# Minibinder design against a Bacteroidales Fe2+/Zn2+ uptake regulation protein

The target was an Fe2+/Zn2+ uptake regulation protein from Bacteroidales.

Target sequence: MATVNKIRDAGLKVTPQRKSVYEVMMRLRHATVDEIIAGVQKKDSSMTLSTIYRILDTFCKAGILSLVCHPGTGKCYYDICVTEHHHVFDGREIMDYMDPELTGMIRDYLLHRHFALGEIEKIQVQITLNKNNV

Starting binder: SEEIAFFELLKRVQYQMQTMSYEERKELAKESLEEALKRFPGLSPEYIKELMRESLESLIEEAKNQ

Modelled complex:
Amino acid sequence: MATVNKIRDAGLKVTPQRKSVYEVMMRLRHATVDEIIAGVQKKDSSMTLSTIYRILDTFCKAGILSLVCHPGTGKCYYDICVTEHHHVFDGREIMDYMDPELTGMIRDYLLHRHFALGEIEKIQVQITLNKNNV
Amino acid sequence: SEEIAFFELLKRVQYQMQTMSYEERKELAKESLEEALKRFPGLSPEYIKELMRESLESLIEEAKNQ
Repeated sequence: MATVNKIRDAGLKVTPQRKSVYEVMMRLRHATVDEIIAGVQKKDSSMTLSTIYRILDTFCKAGILSLVCHPGTGKCYYDICVTEHHHVFDGREIMDYMDPELTGMIRDYLLHRHFALGEIEKIQVQITLNKNNV
Repeated sequence: SEEIAFFELLKRVQYQMQTMSYEERKELAKESLEEALKRFPGLSPEYIKELMRESLESLIEEAKNQ
């Protein structure tokens, strides 16, 4: 029921295929296209790769998902957009990091420098950990 | 698979476009189309062109109006 509401509230027609992709993303939270394909095809083996990609692309454009790419490797993930948060990359893992104080500090710094408040829609920090050297 | 590699190309292009001007987005789209047609001979040229247009056109036009 919450799945149907999120798709409809984004202005999209609710279909079984869109619902299936959304439910996989709600479970994974952060996922490569390979992980999403595996999750979707486990439940519906007939869904084509192009259909899955088109749904993911539509969800990104509608604001249901975000595309997040690792700055060093270029590896990209789909991230479910629920609340403003940051990401911590720890090897191959991605974790949500909620820190309104950090967001506020960055916002204040940017406004001091050259940005008008109304031009900043979102602040999202990517933090990459190097476990082997720390 | 070749199709998943094509999706990864598209995602990377979409991500790169977010920091680019309208003219830069147009040039990247052209270059990426040429790359995709060359790299993915097992995919039909029509499929490649269609999916790239669907994925990139609105991003390019957004930069025009900003």

All structures and binding outcomes described here were predicted by computation, and none was measured.

## Around target S50 and Y53

The first design carried L10I in helix 1 of the binder, where the leucine had rested against target Y53. The predicted verdict on L10I was a gain over the starting binder. Isoleucine met the same ring, so the contacts did not explain the difference, although its branch nearer the backbone may have fitted more snugly. This design became the incumbent, the best so far and the basis for further mutations.

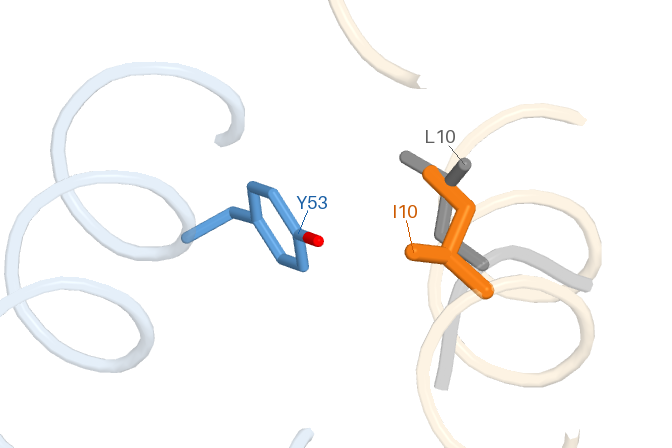
L10I beside target Y53, with the old side chain in gray, the new one in orange and the target in blue. Each close-up shows one of several predicted models, with close polar atoms joined by dashes; the description keeps to bonds found in a majority of the models.

S55H replaced a serine in binder helix 3 that had hydrogen bonded to target Y53 and made a backbone hydrogen bond with target K61. The expected effect on affinity was severely detrimental. The complex could not be modelled reliably, which left the histidine's contacts unknown. Its ring was probably too large for a site that suited a small hydroxyl group, and serine stayed.

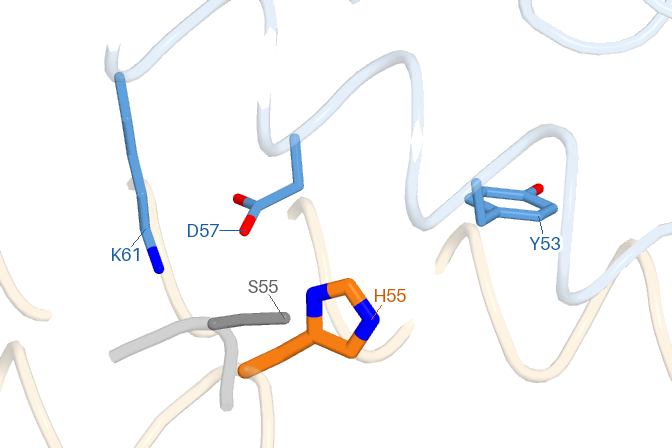
S55H with target Y53, D57 and K61.

Y47S removed an aromatic ring in helix 3 that had lain against target S50. Once it was introduced, the binder was predicted to bind far more weakly, and the mutation was dropped. No dependable binding arrangement emerged. Serine retains a hydroxyl but has little of tyrosine's reach or surface, so it probably could not cover this part of the target helix.

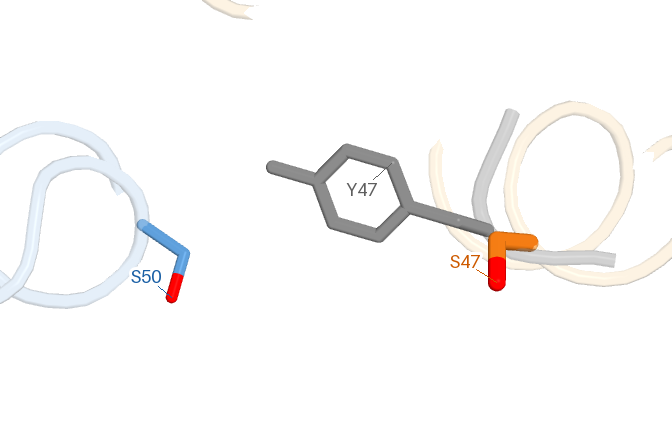
Y47S next to target S50.

S55D put a carboxylate in place of the binder serine that bonded with target Y53 and K61. The binder with S55D was a much weaker predicted hit than the incumbent and was set aside. Its placement on the target was uncertain. Aspartate is costly to bury and cannot normally donate a side-chain hydrogen bond. Taken with histidine, it suggested that polarity was not enough here and that serine's small size mattered.

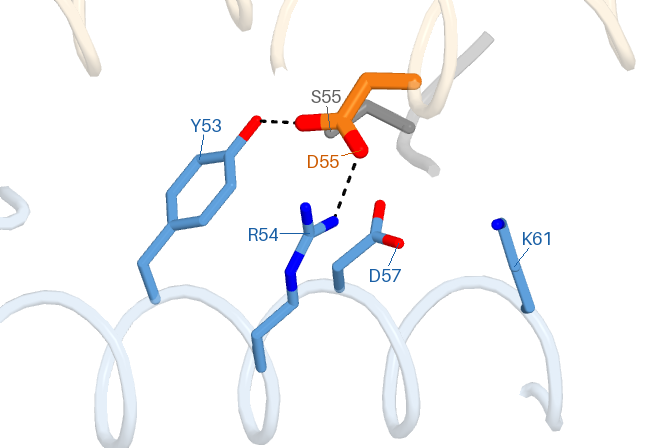
S55D among target Y53, R54, D57 and K61.

## Helix 1 along the target's strands

Y15L changed a binder tyrosine that had stretched across target strand residues L67, V68 and C69. Relative to the incumbent, it made the modelled interaction weaker, so tyrosine was retained. Leucine touched only target C69. The reduced coverage may have mattered in this particular binder, but the contacts alone did not establish the cause.

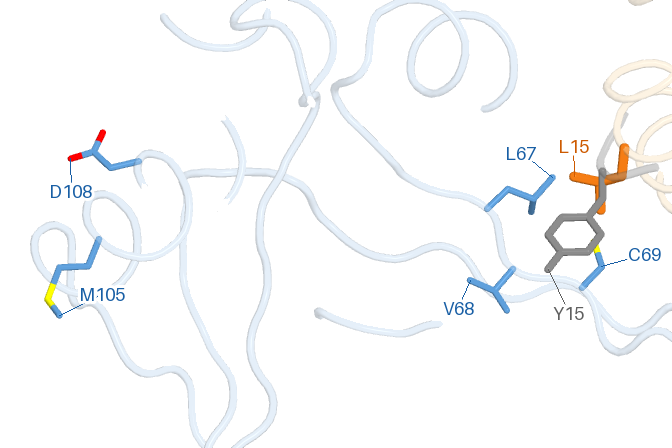
Y15L with target L67, V68, C69, M105 and D108.

K11P placed a proline in helix 1, where the lysine had lain against target L67, C76 and Y78. The computed verdict was a large gain, and L10I/K11P became the incumbent. Proline kept only the contact with target L67, but the surrounding interface shifted. Binder F7 reached target S50, binder Q14 gained a hydrogen bond to target Y53, and binder S55 pressed against that same tyrosine, while binder I4 left target I37. Proline usually strains a helix because it lacks a backbone NH. Here its compact shape, or a change in the helix's geometry, may have let the binder settle better around target Y53.

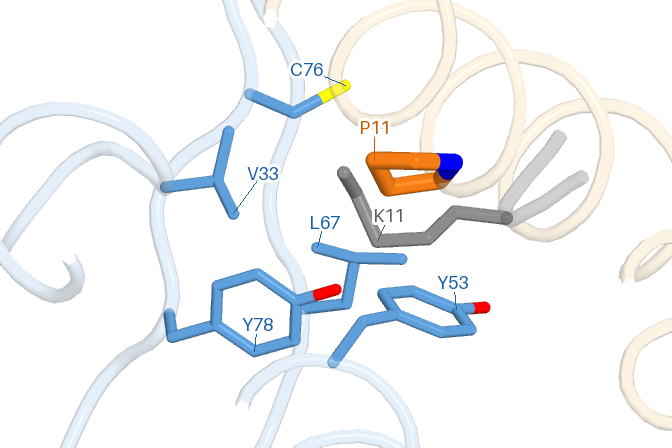
K11P with target V33, Y53, L67, C76 and Y78.

## Helix 3 and the binder's outer surface

L51M altered a helix 3 leucine that had leaned on target R54. No real effect on affinity was expected, and the incumbent stood. Methionine touched target S50 and Y53 as well as R54, and binder I4 met target D34. Either nonpolar side chain apparently served, with methionine's wider reach perhaps offset by the cost of ordering a more flexible chain.

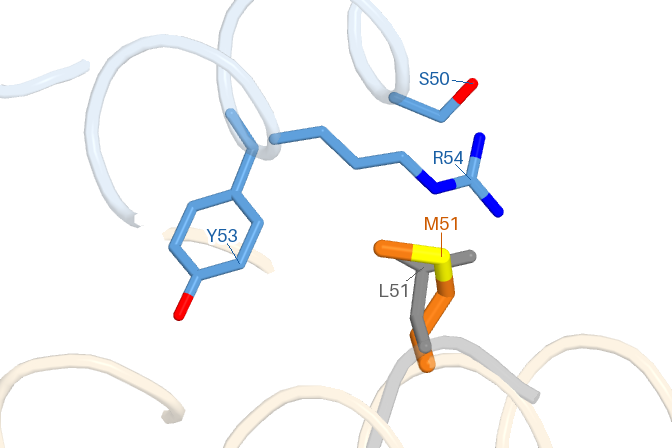
L51M beside target S50, Y53 and R54.

K30E reversed a charge in binder helix 2, at a lysine with no lasting contact with the target. With it in place, predicted binding became neither tighter nor weaker, and it was not kept. The glutamate also stayed clear of the target, which probably explained the result. Elsewhere, binder F7 picked up target V33 and binder Q14 lost its hydrogen bond to target Y53, with no evident net consequence.

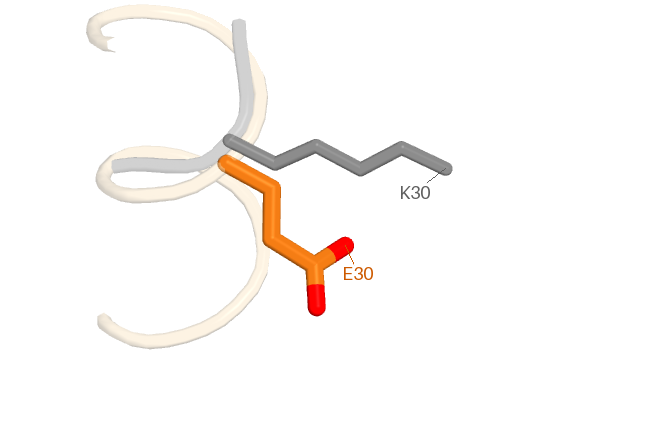
K30E, with no target residue near enough to draw.

R39K exchanged one basic residue for another in helix 2, where the arginine had not engaged the target in any consistent way. The resulting binder was computed to be a comparable hit to the incumbent, which remained in place. Lysine found no target partner either, although binder F7 again reached target V33. A conservative change outside the interface presumably had little to act on.

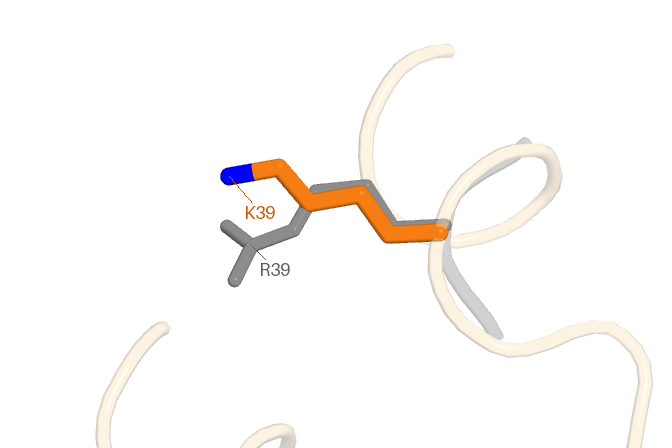
R39K, shown without target residues because none lay close by.

Q18R added a positive charge farther along helix 1, at a glutamine that had no regular partner on the target. Relative to the incumbent, the predicted interaction was neither stronger nor weaker, so glutamine stayed. Despite its length, arginine formed no persistent contact, and the position seemed to lie beyond the binding surface. The shifts at binder F7 and Q14 matched those seen with K30E.

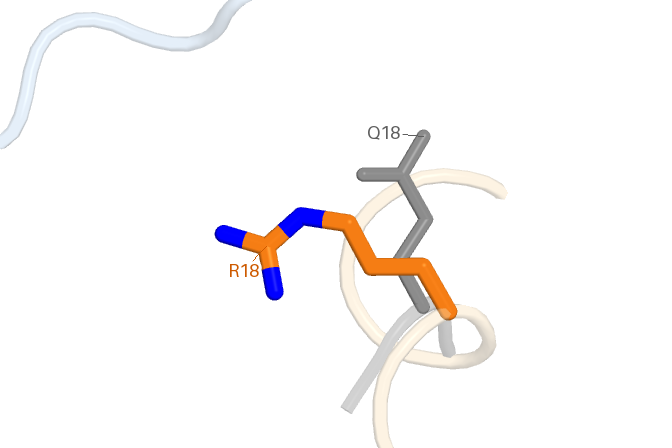
Q18R, with no target residue within drawing distance.

## The middle of helix 1

P11F put a large aromatic side chain where the binder's proline had touched only target L67. The predicted verdict was a heavy loss, and proline was kept. Phenylalanine contacted target V33, Y53, L67, C76 and Y78, binder I4 returned to target I37, and binder E8 formed a salt bridge with target K75. However, the contacts that binder F7, Q14 and S55 had gained with proline all disappeared. Like lysine, phenylalanine may have held the binder in a less favorable position, which a richer set of local contacts could not make up for.

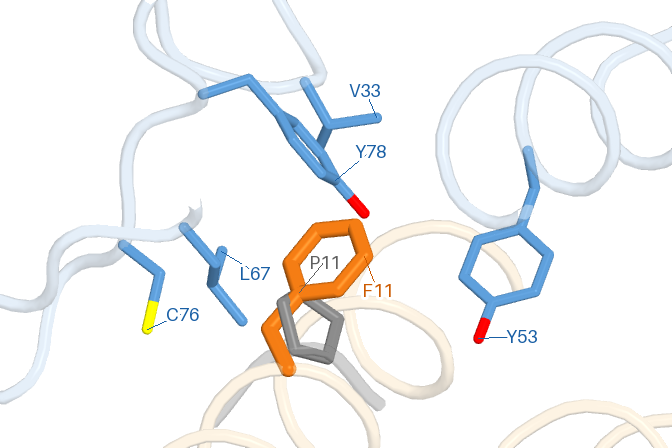
P11F among target V33, Y53, L67, C76 and Y78.

Q14K replaced the binder glutamine that had hydrogen bonded to target Y53 and D57. Its computed effect on affinity was detrimental, and it was discarded. Lysine formed a salt bridge with target D57 but no bond to Y53. Binder S58 also lost its hydrogen bond to target K61, while binder F7 gained target V33. A neutral amide, able both to donate and to accept hydrogen bonds, may have suited this site better than a charge that had to shed water. The missing bond to Y53 was unlikely to be the whole reason, since K30E and Q18R had lost it without penalty.

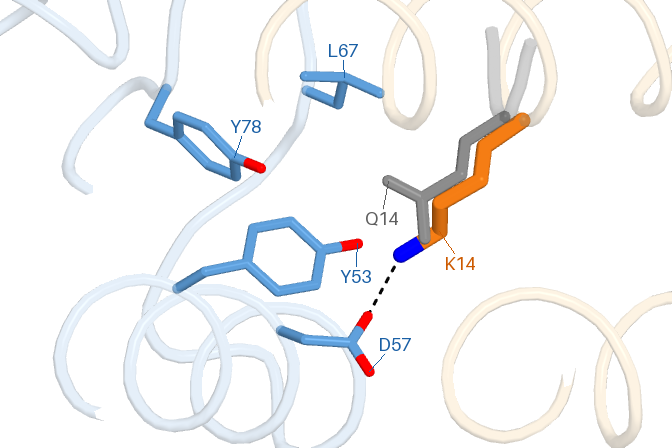
Q14K with target Y53, D57, L67 and Y78.

Y15W enlarged the binder ring that lay over target L67, V68 and C69. Once tryptophan was introduced, the binder was expected to hold about as tightly as before, and the incumbent was unchanged. The new ring kept target C69 and reached P71 while giving up L67 and V68, possibly trading one patch of surface for another of similar value.

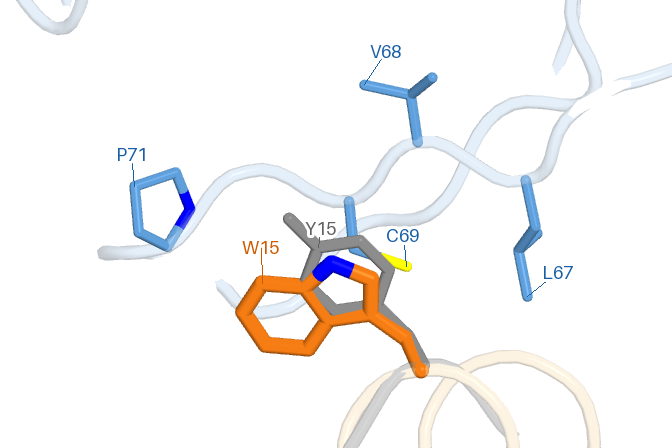
Y15W beside target L67, V68, C69 and P71.

## The patches at target S50 and C69

L51K introduced a positive charge at the helix 3 leucine that had rested on target R54. The binder with L51K was a far weaker hit than the incumbent in the predictions, and leucine stayed. Lysine hydrogen bonded to target S50 but sat close to the positive charge of R54, and binder Y47 lost its contact with target S50. Since uncharged methionine had been tolerated, repulsion and the disturbance of Y47 were the likely causes.

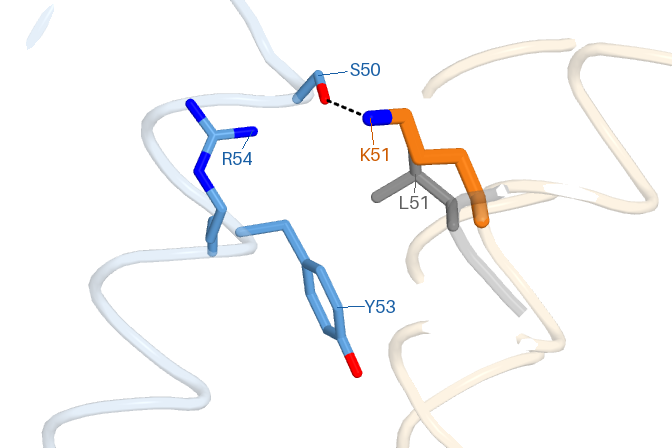
L51K with target S50, Y53 and R54.

Y15N substituted a small amide for the binder tyrosine spanning target L67, V68 and C69. Relative to the incumbent, it left the modelled interaction about as strong, and it was not adopted. Asparagine touched only target C69. Binder I4 and F7 gained target I37 and V33 respectively. Binder Q14 lost its bond to target Y53, binder S55 its close packing with that ring, and binder S58 its bond to target K61. The contacts did not explain why asparagine was tolerated when leucine, also confined to C69, was not, though leucine had been tried before K11P was present.

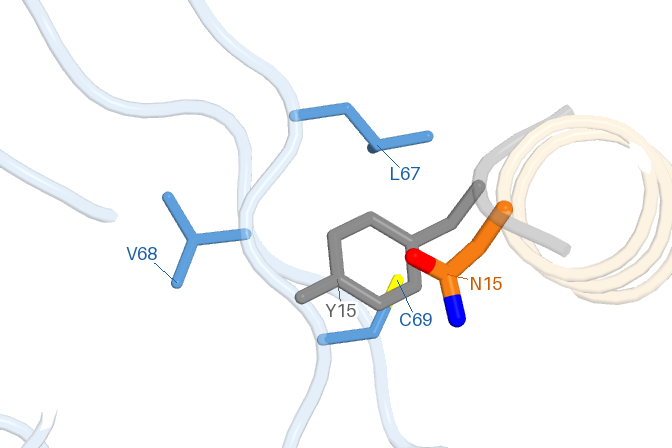
Y15N next to target L67, V68 and C69.

Y47S was tried again, now on the L10I/K11P binder, where the tyrosine still lay against target S50. The computed verdict was a large loss, and tyrosine was retained. As before, no trustworthy model of the complex resulted. The same outcome in both backgrounds suggested that the ring gave support, to the interface or to the binder's own fold, that K11P could not replace.

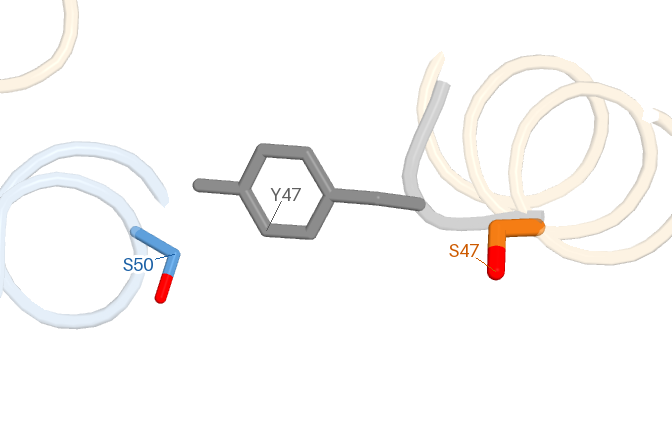
Y47S near target S50, with the variant superimposed on the earlier design's pose.

Y15I placed a branched aliphatic side chain where the binder tyrosine had covered target L67, V68 and C69. The expected effect on affinity was essentially none, and the incumbent stood. Isoleucine retained target L67 and C69, and the rest of the interface shifted as it had with Y15N. With proline at binder position 11, full coverage of this strand appeared to be dispensable.

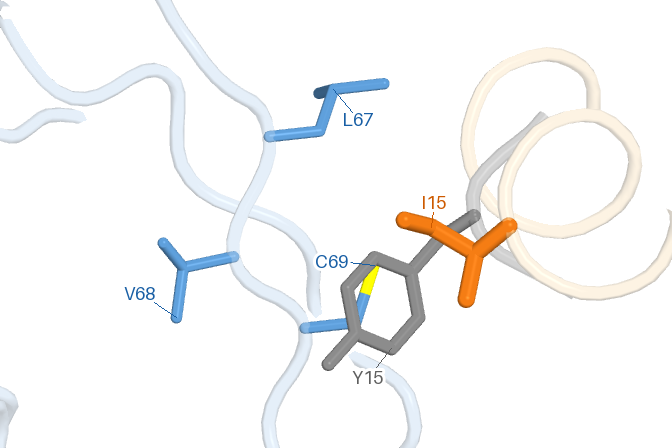
Y15I with target L67, V68 and C69.

## The whole interface

The best design overall was L10I/K11P. It was predicted to bind far better than the starting binder, and its interface was modelled with confidence.

Final binder: SEEIAFFELIPRVQYQMQTMSYEERKELAKESLEEALKRFPGLSPEYIKELMRESLESLIEEAKNQ

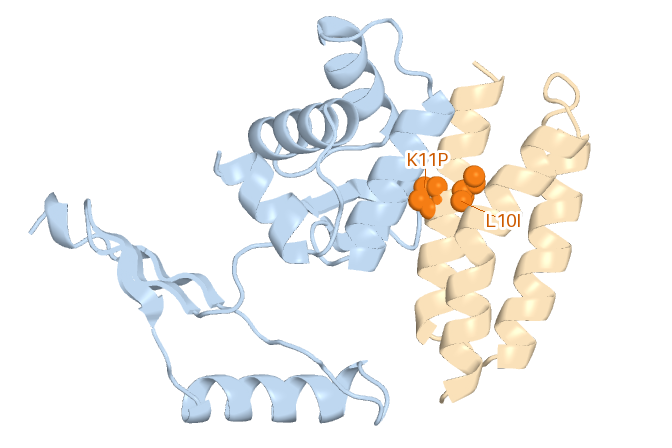
The final complex, with the target in pale blue, the binder in pale orange and the side chains changed by L10I/K11P as orange spheres.

The predictions favored a binder whose helices 1 and 3 gathered around target Y53 and its helical neighbors. On binder helix 1, that meant isoleucine over leucine at position 10, compact proline over lysine or phenylalanine at 11, and glutamine over lysine at 14, facing target D57. On helix 3, it meant tyrosine at 47 against target S50, a nonpolar leucine or methionine at 51 beside target R54, and a small serine at 55 bonded to target Y53. Binder F7 covered target L49, S50 and Y53, and binder E50 and E54 formed salt bridges with target R54, but these positions were never varied.

Binder position 15 accepted tyrosine, tryptophan, asparagine or isoleucine once P11 was present, and the mutations at 18, 30 and 39 offered no predicted benefit. The predictions argued against bulk at 11, a larger or charged residue at 55, trimming the ring at 47 to serine, and a positive charge next to target R54.